Target, an autophagy-related protein from Heterotrichida: MSKSEIKEFKEKTPIEERKAKAAQMLQDNTDKFPIVLLRSKTCKYSLPAHKFIIDGNMTVGGFICAVRKYLWLKPTEGLYLYLQDTLPMLNVKLSDLYRTYSDPDGFLYMVYTNQEDKGF

Starting design, an 89-residue minibinder: GVVLRYVKDDDGDDDDIGYYVIQNNDDIEEQIKSAYEVFLAMILKQERKYLRKLKKSKEDPEEIIKAFLKIKKNYFKKFKALVKKILSQ

The site centered on a target strand, K51 to I54, which paired with the binder's second strand through backbone hydrogen bonds. The binder's first helix lay against the target's S46–P48 loop and its Y70–W72 segment, while acidic binder loop residues reached target K21 and K51. All structures and changes in binding described here came from prediction, not measurement.

## Design 1: M42L

With M42L, in the binder's first helix, predicted affinity decreased relative to the start. Methionine had touched target P48, L71 and W72, whereas leucine no longer reached L71. Both are hydrophobic, so the shorter, branched shape was the likely problem. The starting design remained the running best.

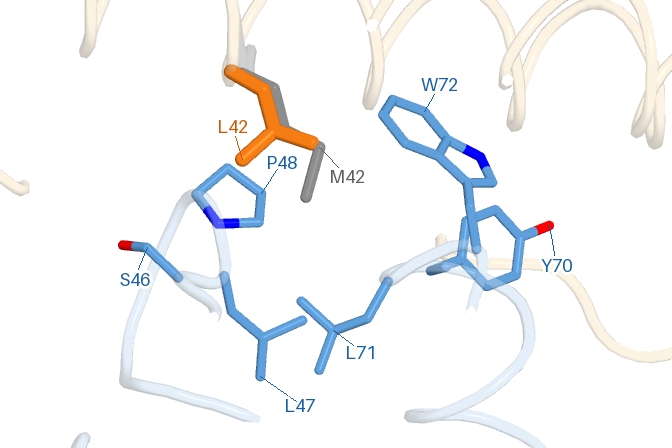
M42L near target P48, L71 and W72, with the old side chain in gray, the new one in orange and target residues in blue. In every panel, a dashed line is a polar contact in that particular model; the text counts only contacts that most of the models share.

## Design 2: V38F

The mutation V38F, one helical turn earlier, improved predicted binding. Valine had contacted only target Y70, while phenylalanine also reached L47 and P48. The larger ring probably filled the space between these two parts of the site. A backbone hydrogen bond to target Y70 also shifted from binder V2 to L4. V38F was carried forward.

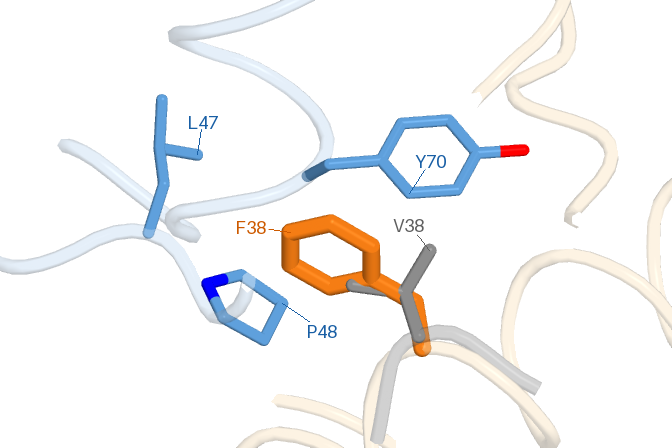
V38F with target L47, P48 and Y70.

## Design 3: Y20L+V21Q+L82W

Computed binding went down sharply with Y20L+V21Q+L82W. In the binder's second strand, L20 preserved the backbone pairing but lost target P48, and Q21 exchanged contact with target K32 for a hydrogen bond to N29, which binder Y19 ceased to make. In the second helix, W82 lay against target Y70 and W72 instead of K69 and W72. Poorer packing along the strand may have contributed, but the effects could not be separated. None of the mutations was kept.

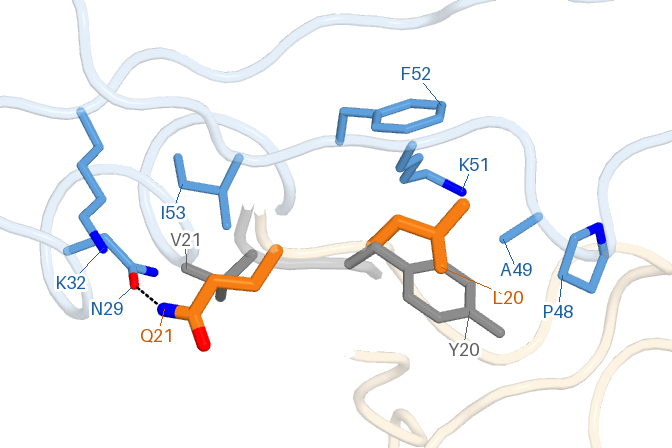
Y20L and V21Q with target N29, K32, P48, F52 and I53.

## Design 4: L44E

Predicted affinity increased with L44E. Neither side chain at this first-helix position made a lasting contact with the target, so the effect was presumably indirect. Nearby, binder F38 gained target L71 and binder M42 gained target S46 and L47, while binder F39, M42 and Y75 lost target W72. The helix may have settled closer to the target loop. This design, carrying V38F+L44E, became the running best.

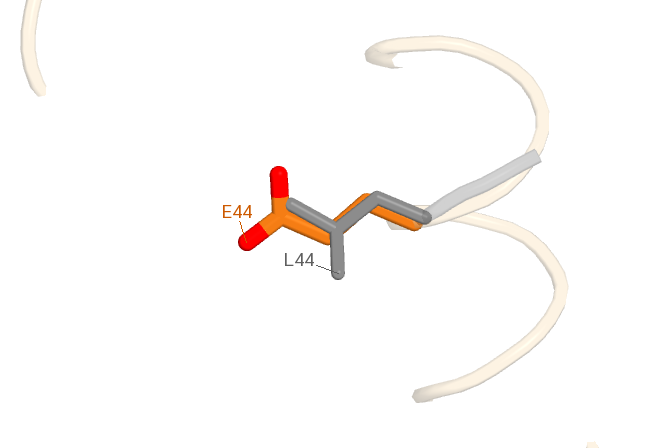
L44E, with no target residue near enough to be drawn.

## Design 5: Y20F

Y20F was expected to give a weaker binder and was set aside. Without the hydroxyl, the ring still rested on target P48, A49 and F52, and the backbone still paired with target K51 and I53. Binder V21 lost target K32 and binder L4 gained target A66, but the contacts offered no clear explanation.

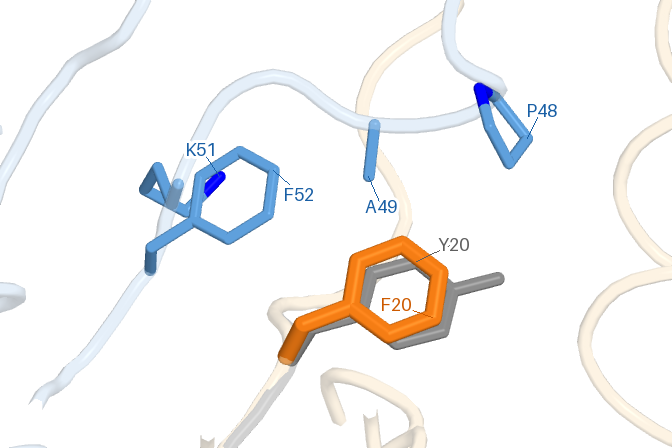
Y20F beside target P48, A49, K51 and F52.

## Design 6: Y19E+Y20F+K45Y

Combining Y19E+Y20F+K45Y greatly reduced predicted binding. Binder Y19 had covered target M25, K51 and I53 and hydrogen-bonded to N29. Glutamate retained only K51 and added a salt bridge to target K21, which may have been poor compensation for the lost aromatic surface. Binder F20 kept its position's contacts, while Y45 replaced hydrogen bonds to the target loop with packing against S46 and P48. No single mutation could be blamed, and design 4 remained the running best.

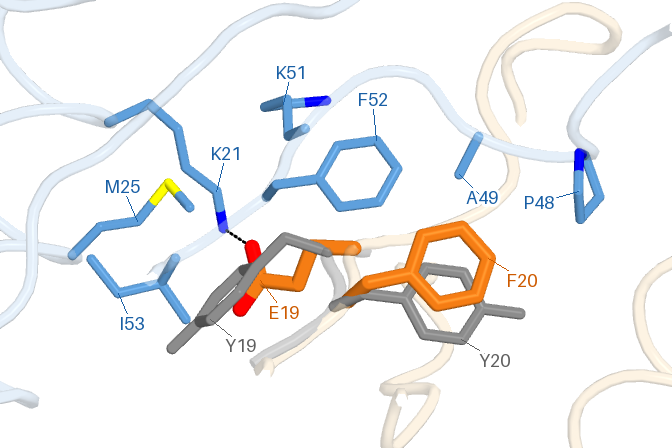
Y19E and Y20F with target K21, M25, P48 and K51 to I53.

## Design 7: Q31D

With Q31D, in the first helix, computed binding went down. Glutamine had only grazed target Y70, and aspartate formed a salt bridge with target K69. However, the contact changes that had accompanied L44E were reversed, including the contact between binder F38 and target L71. An added charge pair apparently did not make up for that rearrangement.

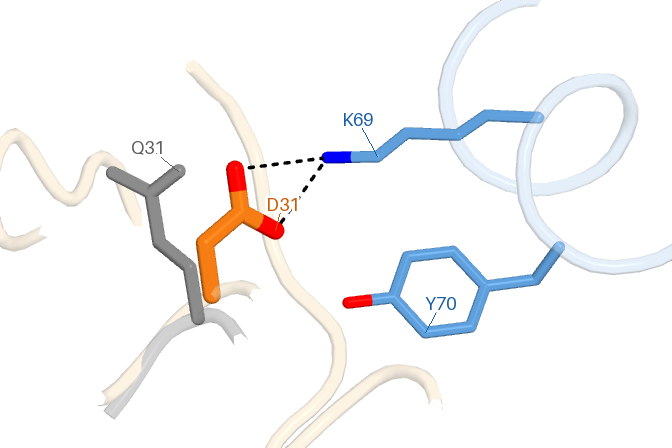
Q31D near target K69 and Y70.

## Design 8: D9N

The binder loop mutation D9N decreased predicted affinity. A salt bridge to target K21 became a hydrogen bond, and binder Y19 came into contact with the same lysine. Because asparagine closely matches aspartate in size, the result suggested that the negative charge mattered here.

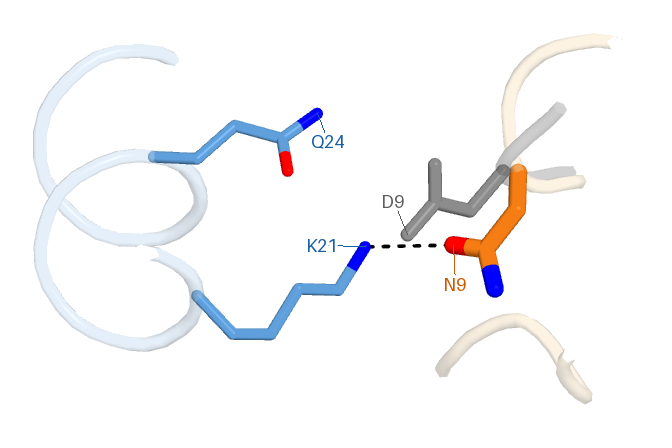
D9N with target K21 and Q24.

## Design 9: Y19E+K45Y+K78N

The design with Y19E+K45Y+K78N was expected to be a much weaker binder than the running best. Binder E19 again paired with target K21 at the expense of M25, N29 and I53. Binder Y45 lay on target S46 and P48, and N78, in the second helix, touched target W72 as lysine had. The loss of the Y19 ring was a plausible cause shared with design 6, although both designs also contained K45Y.

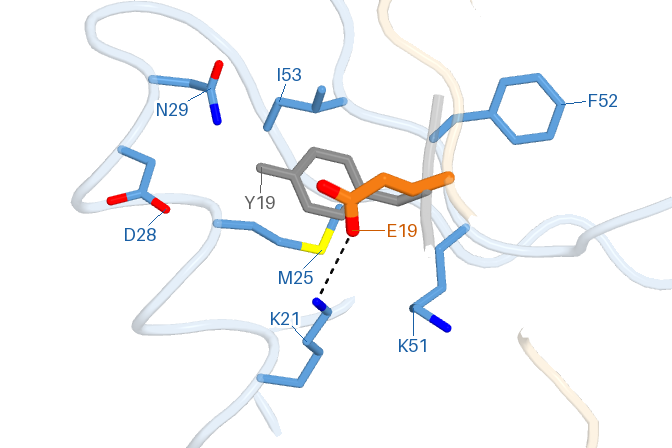
Y19E among target K21, M25, N29, K51 and I53.

## Design 10: M42Y

M42Y caused a large decrease in predicted affinity. In the running best, methionine ran along target S46, L47 and P48, but tyrosine met only P48. Binder Y20 also lost target P48, binder F38 lost target L71, and binder L4 lost its hydrogen bond to target Y70. Together with M42L, this suggested that the space suited a flexible, unbranched chain better than a branched or aromatic one.

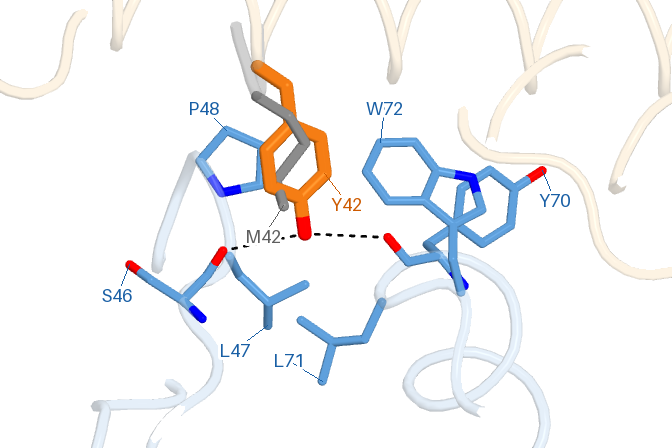
M42Y with target S46 to P48 and Y70 to W72.

## Design 11: Q23N

Predicted binding was reduced by Q23N, in the second strand. The shorter amide turned a marginal contact with target K32 into a hydrogen bond. Meanwhile, the binder's helices regained contacts with target W72, and binder V2, F38 and M42 lost target M58, L71 and S46, respectively. As in design 7, altered packing may have outweighed a new polar contact. Design 4 was still the running best.

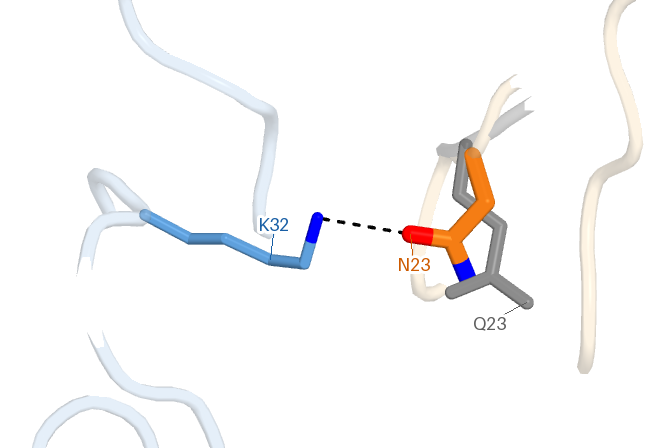
Q23N beside target K32.

## Design 12: Y20F+I22V+K45Y

Computed binding went up with Y20F+I22V+K45Y. The smaller binder V22 gave up target M58 but kept F52, I54 and F63, and its backbone now bonded to target D55 as well as I53. Valine may have let the paired strands close over a longer stretch. Binder Y45 traded lysine's hydrogen bonds for ring contacts with target S46 and P48, while F20 contacted the same residues as tyrosine. All three mutations entered the new running best, even though Y20F alone had been unfavorable.

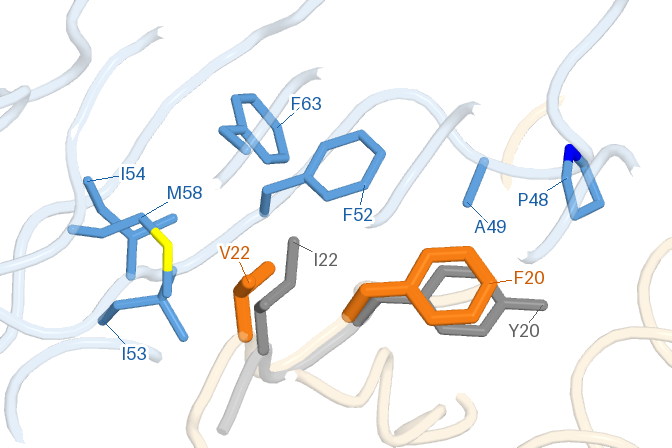
I22V and Y20F with target P48, F52, I54, M58 and F63.

## Design 13: Y45F

Y45F left predicted binding essentially unchanged. Phenylalanine covered target S46 and P48 just as tyrosine had, which suggested that the hydroxyl contributed little. New hydrogen bonds from binder G18 to target K51 and from binder Q23 to target K32 brought no evident benefit. Tyrosine was retained.

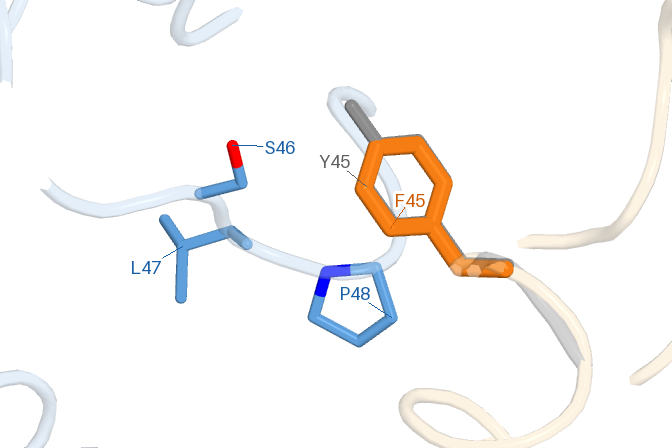
Y45F against target S46, L47 and P48.

## Design 14: K49H

With K49H, computed binding stayed about the same. Lysine, a turn beyond binder Y45, had only brushed target S46, and histidine made no persistent contact. The position seemed to lie at the fringe of the interface, and the mutation was not kept.

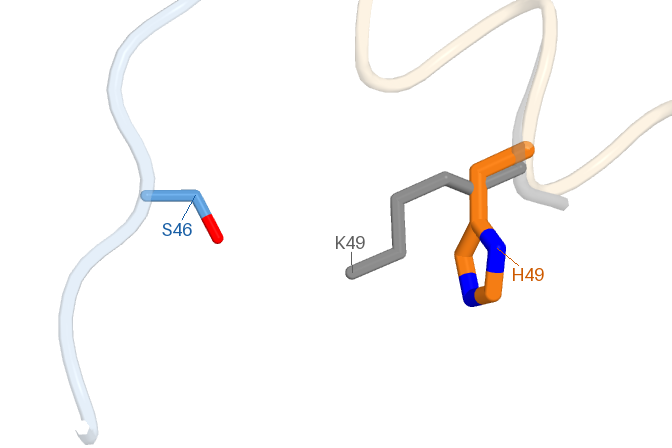
K49H near target S46.

## Design 15: F38I

Predicted affinity decreased steeply with F38I. Phenylalanine had spanned target L47, P48, Y70 and L71, but isoleucine, like the original valine, touched only Y70. The disturbance spread to binder V22, which lost target F63 and its backbone bond to D55. Hydrophobicity alone appeared insufficient at position 38, since neither β-branched residue matched the reach of the ring.

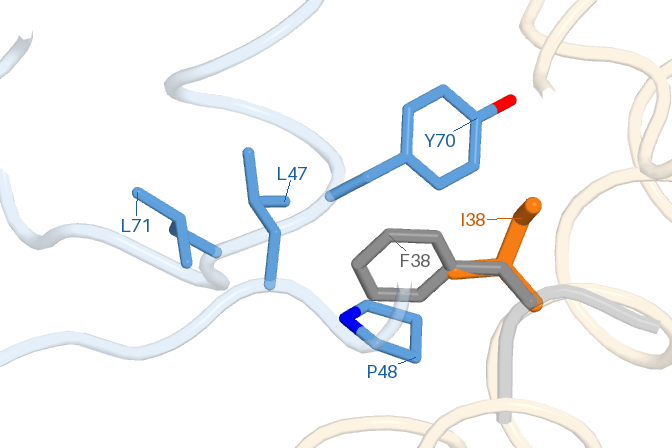
F38I with target L47, P48, Y70 and L71.

## Design 16: V22I+A35R+L82R

V22I+A35R+L82R reduced predicted binding. Binder I22 recovered target M58 and gained a hydrogen bond to K32 but lost the pairing with D55, consistent with design 12. Binder R35, in the first helix, reached target Y70 and the backbone of K69. Binder R82 made only glancing contacts where leucine had sat against target K69, Y70 and W72, perhaps because a positive charge was poorly suited beside that lysine. The individual costs remained unresolved.

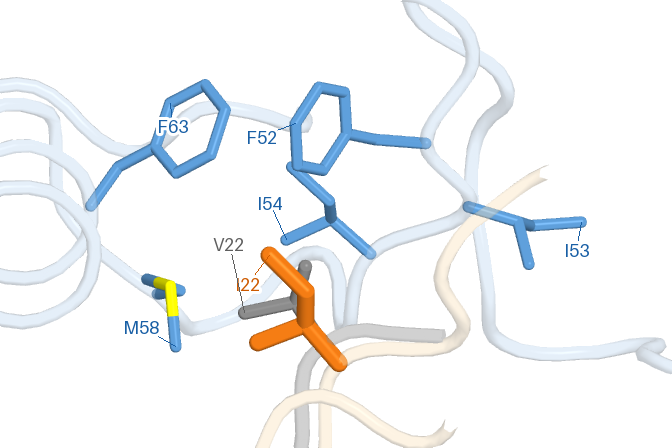
V22I with target F52, I53, I54, M58 and F63.

## Design 17: Y45K

The reversion Y45K was expected to yield a weaker binder. Lysine restored the hydrogen bonds to target S46 and the L47 backbone, and it also touched P48. This comparison isolated position 45 and supported a contribution from tyrosine in design 12. Taken with Y45F, it suggested that an aromatic ring against proline was worth more than hydrogen bonds for which water could compete.

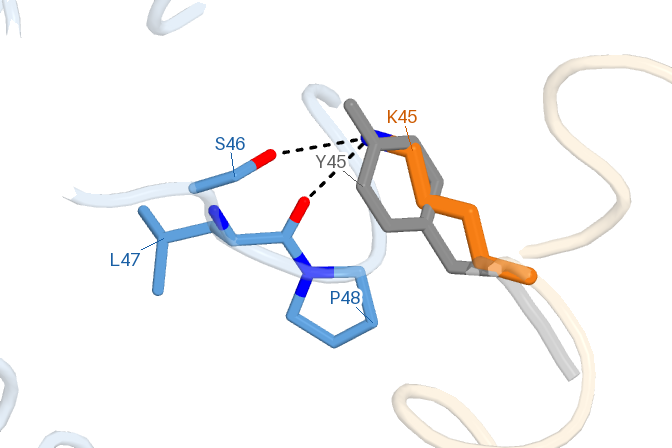
Y45K beside target S46, L47 and P48.

## The resulting binder

The overall best was design 12, which carried Y20F+I22V+V38F+L44E+K45Y. It was expected to be a much stronger binder than the start, and its interface was predicted with confidence.

Final sequence: GVVLRYVKDDDGDDDDIGYFVVQNNDDIEEQIKSAYEFFLAMIEYQERKYLRKLKKSKEDPEEIIKAFLKIKKNYFKKFKALVKKILSQ

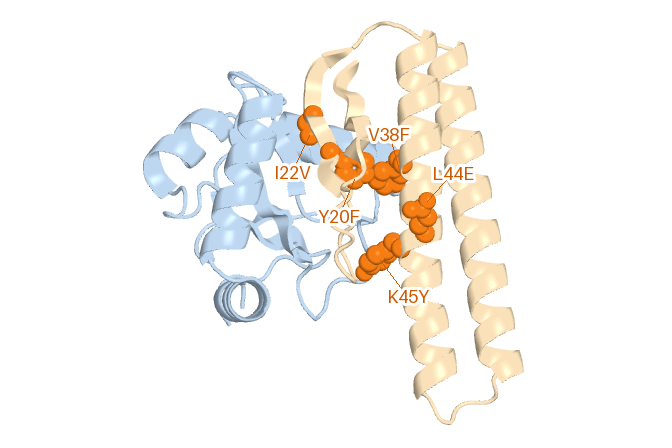
The whole final complex, with the target in pale blue, the binder in pale orange and side chains that differ from the start as orange spheres.

The predictions favored a binder strand paired with target K51 to D55, with aromatic residues at binder positions 19 and 20 and compact hydrophobic ones at 21 and 22, although most of that evidence came from combined mutations. On the binder's first helix, they favored phenylalanine at 38 to bridge the target's P48 loop and Y70, flexible methionine at 42, an aromatic ring at 45, and glutamate over leucine at the noncontacting position 44. Around this core, the best design kept acidic binder residues 9, 11 and 16 facing target K21 and K51, and binder L82 against target K69, Y70 and W72.

The predictions disfavored β-branched residues at binder position 38, branching or bulk at 42, loss of the charge at 9, and combinations that removed the ring at 19 or 20. New salt bridges and hydrogen bonds at the edge of the site did not improve predicted binding when they came with a loss of central packing.